Target, an AbiEii/AbiGii-family nucleotidyltransferase toxin protein from bacteria (possibly one domain of it): MTLNYSKHKAILLQMLKDIYSDPVLAINLGFKGGTAAMLFYDLNRNSVDLDFDLLDGTKGSEVFEKLQKITANYGKVTESRIKRFNLFNVISYATGEPKIKVEVNRRNFGSRYEMKTIFGISMLVMVPEDMFAHKLMAKFVKL
Starting binder, a nanobody (VHH): EVQLVESGGGVVQPGGSLRLSCVASRISYSLLIMAWYRQTPGNQRDWLATIILNGISAYADSVKGRFTVSRDNAKNTVYLQMNSLRPEDTALYYCRDRQGDYWGQGTLVTVSS

In silico complex, binder last:
């Protein structure tokens, strides 16, 4: 699993580079969730997916089509959906490995973002305070 | 509270150029995401371009290749360079701070022979 997790993480990082190299995606996506927490805020998590907020609600269809094209370069697309409150693509890059879900939340919660850089690519990333607040709210809803 | 002031509008002939400026004041945070819109009478504001803090930018198809957004962070200023202007570019032009959702009052551009 250590070797396979390292390969999975490398794929996530390459996908992030492809996504944030596209100017339309770069201005319209705020990176969040477990992978953002792991990469930028040194939180000890084994995240396998990419999660984003849509920063301009009018751009949902264009963002979806661009993400679909990017994710298709990494494996077999097993699911691809655009919905009122989210959109996502799921890909399988190898049999027996975790699939990667690339999901965009289309709801506006007023979250805050900051510019972060990794491996020479700049990203809009949700501030850690808001990521913690979202995690806390999710725990209360499950109770 | 951020205050945005646009300038540089005016009357220009088709094929001409103008450079708009948007100066921000009363800033308590970085201007992370700045955008330009335009509006004609009776219509909604149309998005034109967005630029983020490090200069990455994107454009509406209608202006791509003719308009260029740029910024001078030391001056808290965002620019819109408009080239090859057409009569359909006639509009009131607004800048917007998307983080705080603040708008300027607009600057008028008229493209007419």
């Amino acid at each position: 699993m250590t070797l396979n997790y390292s390969k999975h993480k490398a794929i996530l990082l390459q996908m992030l580079k492809d996504i944030y190299s596209d100017p339309v995606l770069a201005i319209n996506l705020g990176f969040k969730g477990g992978t953002a927490a792991m990469l930028f805020y040194d939180l000890n998590r084994n995240s396998v997916d990419l999660d984003f907020d849509l920063l301009d609600g009018t751009k949902g269809s264009e963002v979806f089509e661009k993400l679909q094209k990017i994710t298709a370069n990494y494996g077999k697309v097993t699911e691809s959906r655009i919905k009122r409150f989210n959109l996502f693509n799921v890909i399988s890059y190898a049999t027996g490995e975790p699939k990667i879900k690339v999901e965009v939340n289309r709801r506006n919660f007023g979250s805050r973002y900051e510019m972060k850089t990794i491996f020479g690519i700049s990203m809009l990333v949700m501030v850690p305070e808001d990521m913690f607040a979202h995690k806390l709210m999710a725990k209360f809803v499950k109770l | 509270e951020v205050q945005l002031v646009e300038s540089g509008g005016g009357v220009v002939q088709p094929g001409g150029s103008l450079r708009l400026s948007c100066v921000a004041s009363r800033i308590s945070y970085s201007l992370l995401i700045m955008a330009w819109y335009r509006q004609t009478p009776g219509n909604q504001r149309d998005w034109l371009a967005t630029i983020i803090l490090n200069g990455i930018s994107a454009y509406a198809d209608s202006v791509k290749g003719r308009f260029t957004v740029s910024r001078d962070n030391a001056k808290n200023t965002v620019y819109l360079q408009m080239n090859s202007l057409r009569p359909e570019d006639t509009a009131l032009y607004y800048c917007r701070d998307r983080q705080g959702d603040y708008w300027g009052q607009g600057t008028l551009v008229t493209v007419s022979s």

Every structure and binding effect described here was computed; nothing was measured in a lab. Numbering runs sequentially along each chain, so the nanobody positions are not Kabat or IMGT numbers.

The site on the target is mostly greasy with a polar rim. Helix residues P23, V24, A26, I27 and N28 sit beside strand residues Y113, E114, M115, S122 and L124, with loop residues L55, D56 and K59 at one side. In the starting model, the binder's CDR2 covered much of the greasy surface: T50, I52 and A58 all touched the target's I27, I56 lay against P23, and N54 hydrogen-bonded to S122. From CDR1, L32 and I33 reached L124. From CDR3, R98 hydrogen-bonded to the backbone of L55 and lay against D56. Framework residue W47 covered K59.

Mutant 1: I33L + I52L + R98M

This triple mutant was predicted to bind far worse than the starting design, which stayed the best design so far. Before the change, I33 touched the target's L124, I52 touched I27, M115 and L124, and R98 held the L55 backbone and D56. The mutant gave no dependable model of the complex, so its new contacts can't be read. Methionine can't replace arginine's charge, which may have contributed, but three mutations together can't be told apart.

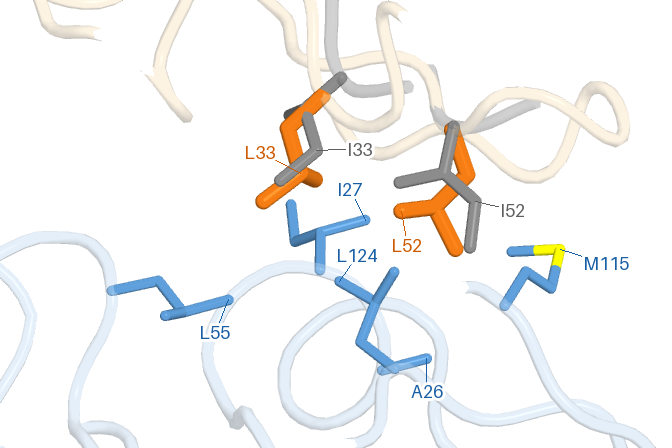
Close-up of I33L and I52L, with the old side chains gray, the new ones orange and the target's A26, I27, L55, M115 and L124 blue. Dashes in these pictures mark polar contacts in a single prediction; some don't hold up in repeat predictions, and the text doesn't count them.

Mutant 2: I33L + N54T + R98N

Computed binding went down sharply, and nothing was carried forward. I33 had touched L124, N54 had touched M115 and hydrogen-bonded to S122, and R98 had held L55 and D56. None of these contacts could be confirmed in the mutant. Asparagine is shorter than arginine and uncharged, so a weaker hold beside the acidic D56 is a plausible part of the loss, though the trial doesn't isolate it.

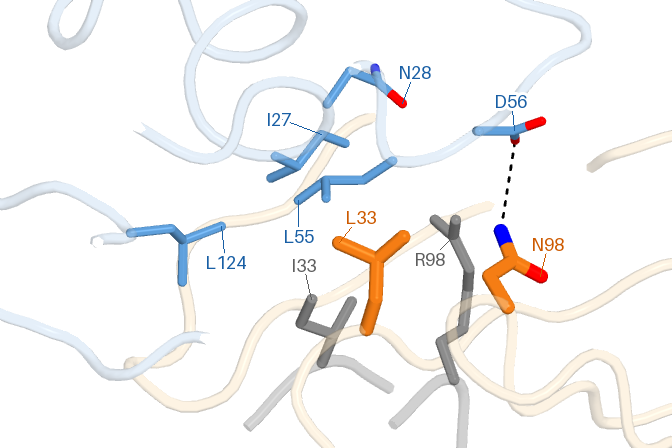
Close-up of I33L and R98N near the target's I27, N28, L55, D56 and L124.

Mutant 3: S57W

With this single CDR2 mutation, the nanobody was predicted to bind much more weakly, so S57 stayed. The serine had only grazed the target's P23. The model of the mutant was too uncertain to show where the tryptophan went. The likely problem is size: a small side chain at the edge of the contact was replaced by the largest one available.

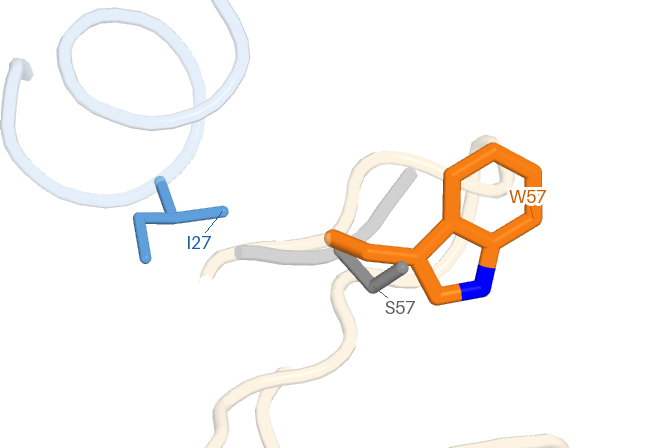
Close-up of S57W beside the target's I27, with the mutant laid onto the earlier design's pose.

Mutant 4: L53N

This mutation was expected to hurt, by a plain margin rather than a large one, and L53 was kept. L53, in CDR2, made only light contact with the target's M115, and no trustworthy contact could be assigned to N53. Polar asparagine is probably a poorer neighbor for greasy methionine than leucine is.

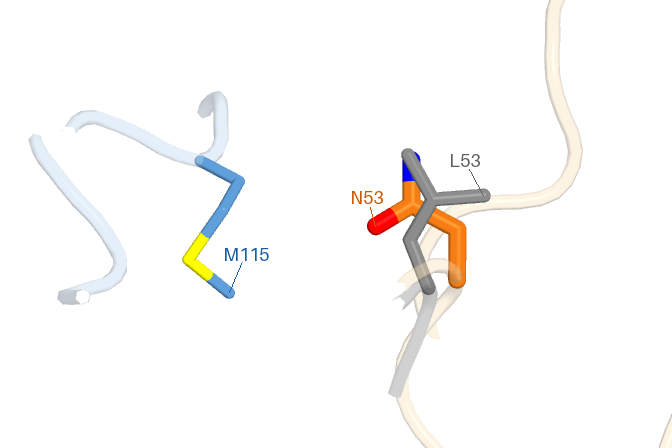
Close-up of L53N beside the target's M115.

Mutant 5: R98I

Computed binding went down plainly, and R98 remained in the best design so far. In CDR3, this arginine hydrogen-bonded to the backbone of the target's L55 and lay against D56. Isoleucine has neither the charge nor any side-chain group that could make that hydrogen bond, which probably accounts for the loss. The mutant's own contacts were not resolved with confidence.

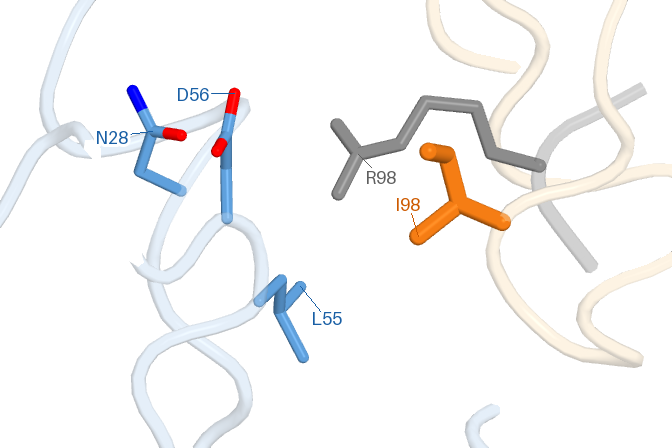
Close-up of R98I near the target's N28, L55 and D56.

Mutant 6: N54I

The mutant was predicted to bind far worse, so N54 was retained. This CDR2 asparagine touched the target's M115 and hydrogen-bonded to S122. Isoleucine might suit the methionine, but its side chain can't hydrogen-bond to the serine, and that is the likeliest cost. The model gave no reliable position for I54.

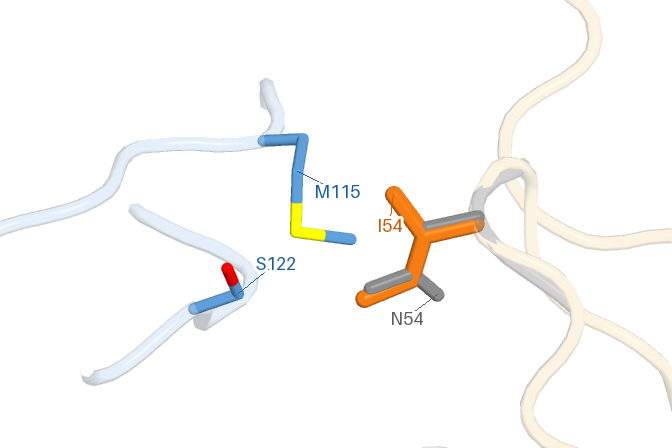
Close-up of N54I near the target's M115 and S122.

Mutant 7: L53Y

Here affinity was expected to fall by a large margin, and the starting sequence was still the best design so far. L53 had brushed M115 lightly, and the tyrosine's contacts could not be placed. Tyrosine is bulkier than leucine and carries a polar hydroxyl, so the spot may have too little room for it. Together with L53N, this points to leucine as the best of the three residues modelled here.

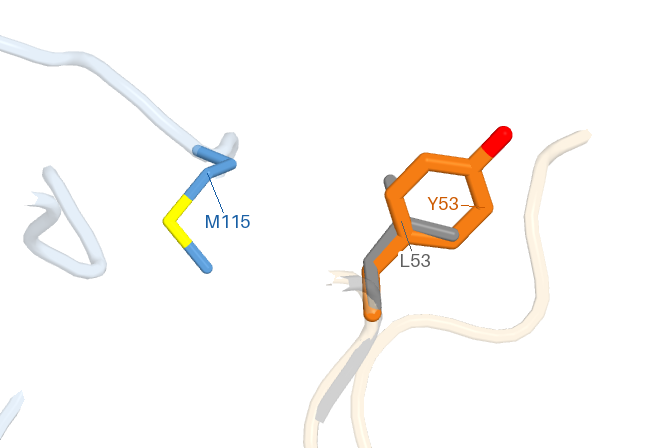
Close-up of L53Y beside the target's M115.

Mutant 8: I56V

This mutant was predicted to bind better, and V56 was carried forward into the new best design so far. I56, in CDR2, lay against the target's P23, and V56 kept that same contact. Valine is just as greasy but slightly smaller, so a less crowded fit against the proline is a reasonable guess. The listed contacts alone don't show where the gain came from.

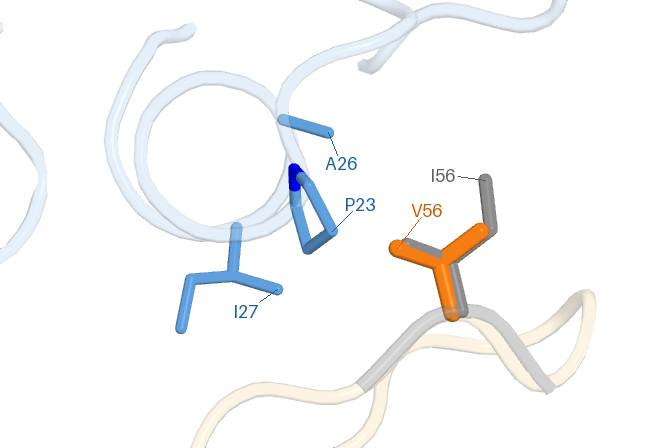
Close-up of I56V near the target's P23, A26 and I27.

Mutant 9: S30T

Predicted binding was essentially unchanged, and the mutation was not kept. S30 is in CDR1 and had no steady contact with the target; neither did T30. The model also lost the contact between the binder's A58 and the target's P23, but with no clear effect on the prediction. A near-neutral result makes sense for a modest, still polar change away from the interface.

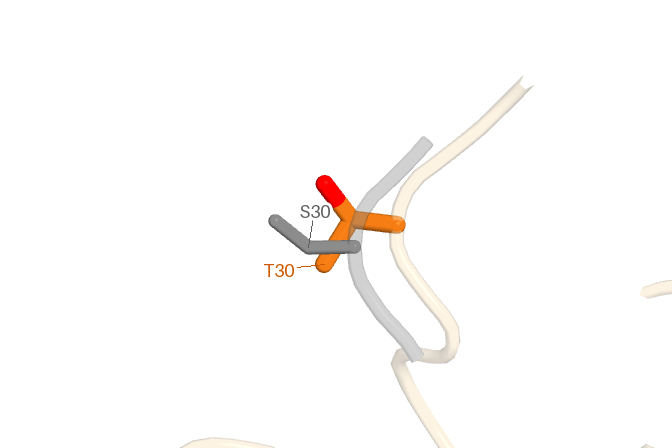
Close-up of S30T, where no target residue is close enough to be drawn.

Mutant 10: Q99M

A large drop in affinity was predicted, so Q99 stayed. In CDR3, its side chain hydrogen-bonded to the backbone of the target's Y113. Methionine is of similar length but lacks the amide group, so losing that hydrogen bond is the probable reason. No contact for M99 could be read with confidence.

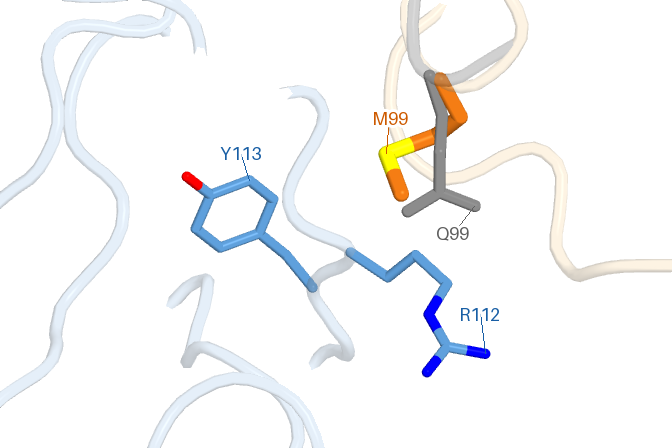
Close-up of Q99M near the target's R112 and Y113, with the mutant laid onto the earlier design's pose.

Mutant 11: T50V

This one was predicted to bind far more weakly, and T50 was kept. The threonine, in CDR2, touched the target's I27. Valine is nearly the same size and greasier, so that contact gives no reason to expect such a large loss. What separates the two is threonine's hydroxyl, but the model shows no target contact that depends on it. The cause stays open.

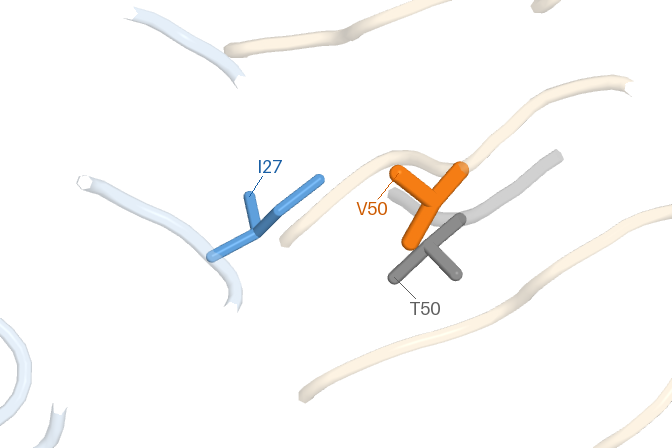
Close-up of T50V beside the target's I27.

Mutant 12: I33N + I52S + Q99E

Computed binding went down by a wide margin, and none of the three mutations was retained. I33 had touched L124, I52 had covered I27 and M115, and Q99 had hydrogen-bonded to the Y113 backbone. The mutant's pose was too unsure to show any replacements. Two greasy residues became polar beside a greasy surface, which probably hurt, but the share of each mutation is unknown.

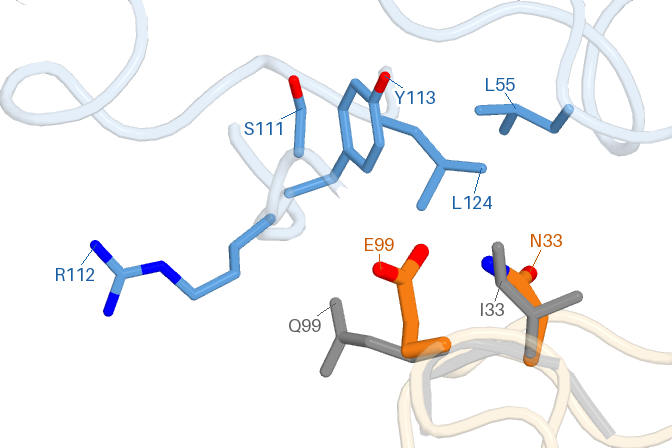
Close-up of I33N and Q99E near the target's L55, S111, R112, Y113 and L124, with the mutant laid onto the earlier design's pose.

Mutant 13: I52W + S57G + A58D

The triple CDR2 mutant was predicted to bind far worse, leaving the I56V design in place. I52 had touched I27 and M115, S57 had skimmed P23 and I27, and A58 had sat against P23, V24 and I27. Aspartate puts a negative charge among those greasy residues, a likely penalty, while tryptophan adds considerable bulk. The model can't divide the blame, and it gave no firm contacts for the new residues.

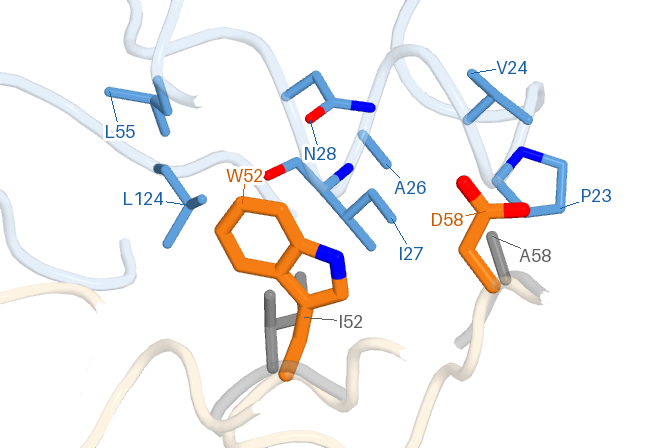
Close-up of I52W and A58D near the target's P23, V24, A26, I27, N28, L55 and L124, with the mutant laid onto the earlier design's pose.

Mutant 14: I33R

This mutation was expected to enhance affinity, and R33 joined V56 in the new best design so far. I33, in CDR1, had touched only L124. R33 kept that contact, added one with the target's L55, and hydrogen-bonded to the L55 backbone. The likely advantage is that arginine pairs a long, partly greasy chain with a polar end, so it can serve both kinds of contact.

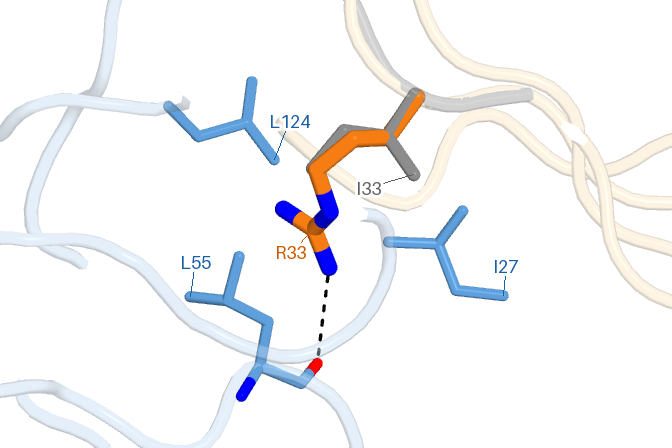
Close-up of I33R near the target's I27, L55 and L124.

Mutant 15: Q99V

The mutant was predicted to bind far worse, and Q99 stayed again. By this stage the model showed Q99 only lightly touching the target's S111, R112 and Y113, without the earlier hydrogen bond. Those weak contacts don't explain so large a loss. Valine is shorter and can't hydrogen-bond through its side chain, which may matter, but V99 itself could not be placed reliably.

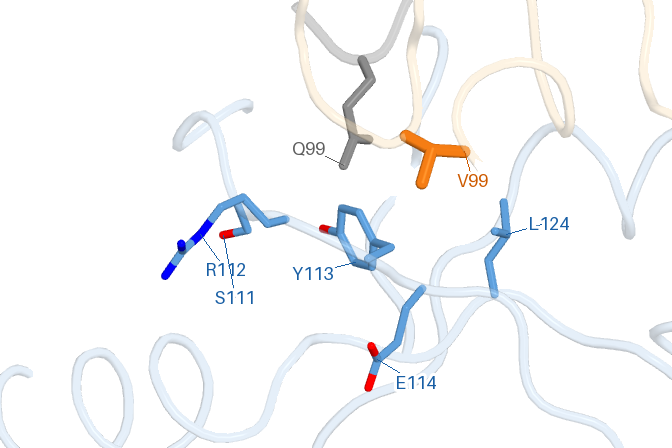
Close-up of Q99V near the target's S111, R112, Y113, E114 and L124.

Mutant 16: S30T + S57A + R98M

Together these mutations were predicted to bind more tightly, and all three were carried forward. T30 still had no steady target contact, and A57 grazed P23 and I27 just as S57 had. M98 kept touching D56 but gave up the salt bridge R98 had made with it. Elsewhere, R33 gained a hydrogen bond to the I27 backbone, while I52 lost its contact with L124. R33 already held the L55 backbone, as R98 had at the start, which may have made R98 easier to replace. The trial doesn't show which mutation brought the gain.

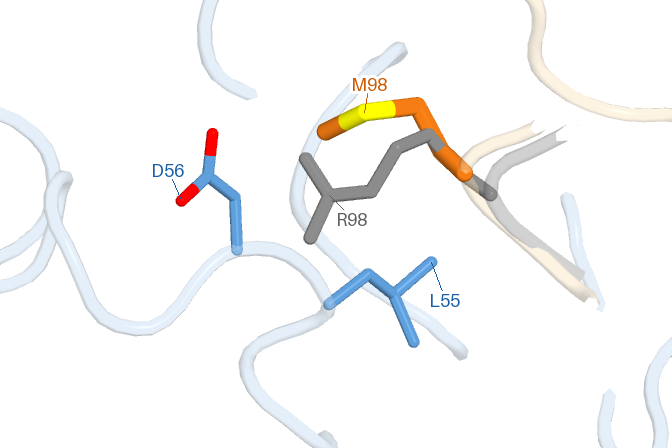
Close-up of R98M near the target's L55 and D56.

Mutant 17: R33H

Reverting to a smaller side chain here was predicted to cost a great deal of affinity, so R33 stayed. It had hydrogen-bonded to the backbones of I27 and L55 and touched L55 and L124. Histidine is shorter and usually carries little positive charge, so it probably can't cover the same set of contacts. Its actual placement was not resolved.

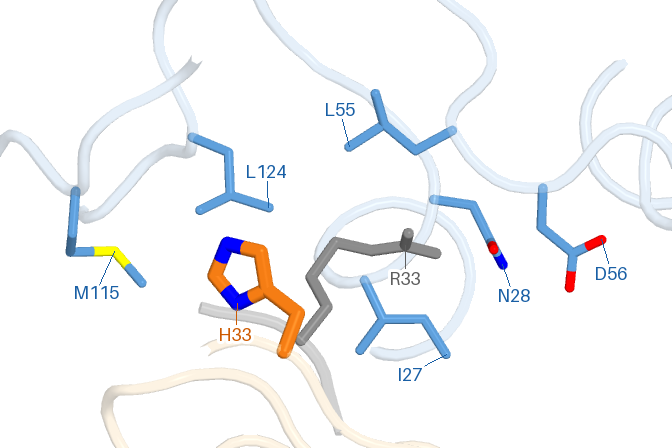
Close-up of R33H near the target's I27, N28, L55, D56, M115 and L124, with the mutant laid onto the earlier design's pose.

Mutant 18: R33E

The glutamate mutant was also predicted to bind far more weakly, and R33 was kept. The same backbone hydrogen bonds and greasy contacts were at stake, and none could be confirmed for E33. Glutamate reverses the charge close to the target's acidic D56, so repulsion is a plausible cause.

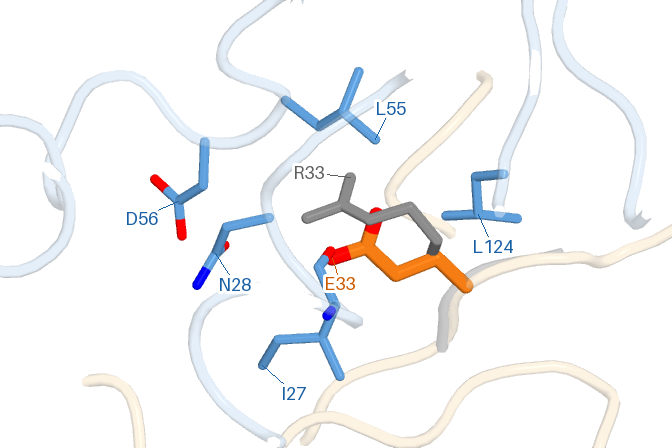
Close-up of R33E near the target's I27, N28, L55, D56 and L124, with the mutant laid onto the earlier design's pose.

What this target wants

The best design overall carries S30T, I33R, I56V, S57A and R98M, and is predicted to bind far better than the starting nanobody.

Final binder: EVQLVESGGGVVQPGGSLRLSCVASRISYTLLRMAWYRQTPGNQRDWLATIILNGVAAYADSVKGRFTVSRDNAKNTVYLQMNSLRPEDTALYYCRDMQGDYWGQGTLVTVSS

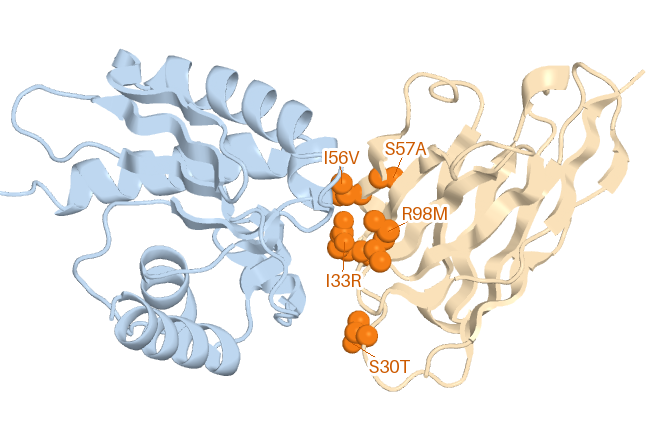
The whole final complex, with the target pale blue, the binder pale orange and the side chains that differ from the start shown as orange spheres.

The predictions favor a compact, mostly greasy CDR2 over the target's P23, V24, I27 and M115. Position 56 does well with valine, and position 53 favors leucine over asparagine or tyrosine. Position 57 seems to need something small: tryptophan alone was costly, while alanine was accepted as part of a group. I52 and A58 sit on greasy residues, and the combinations that changed them all did badly, which is a reason for caution rather than proof about either one. T50 is worth keeping even though its contacts don't say why.

Position 33 is the clearest place for a long, positively charged side chain. Arginine was predicted to beat isoleucine, histidine and glutamate there, reaching L124, L55 and nearby backbone together. N54 and Q99 favor their original amides: N54I, Q99M and Q99V each hurt on their own. The hydrogen bonds they made at the start are absent from the final model, though, so those bonds may not be the whole story.

Position 98 depends on its surroundings. Isoleucine was worse than arginine while I33 was still present, yet methionine was accepted, alongside two other mutations, once R33 was there. Across the site, the predictions advise against extra bulk at the edge of CDR2, against negative charge near D56, and against giving up polar side chains just to add grease.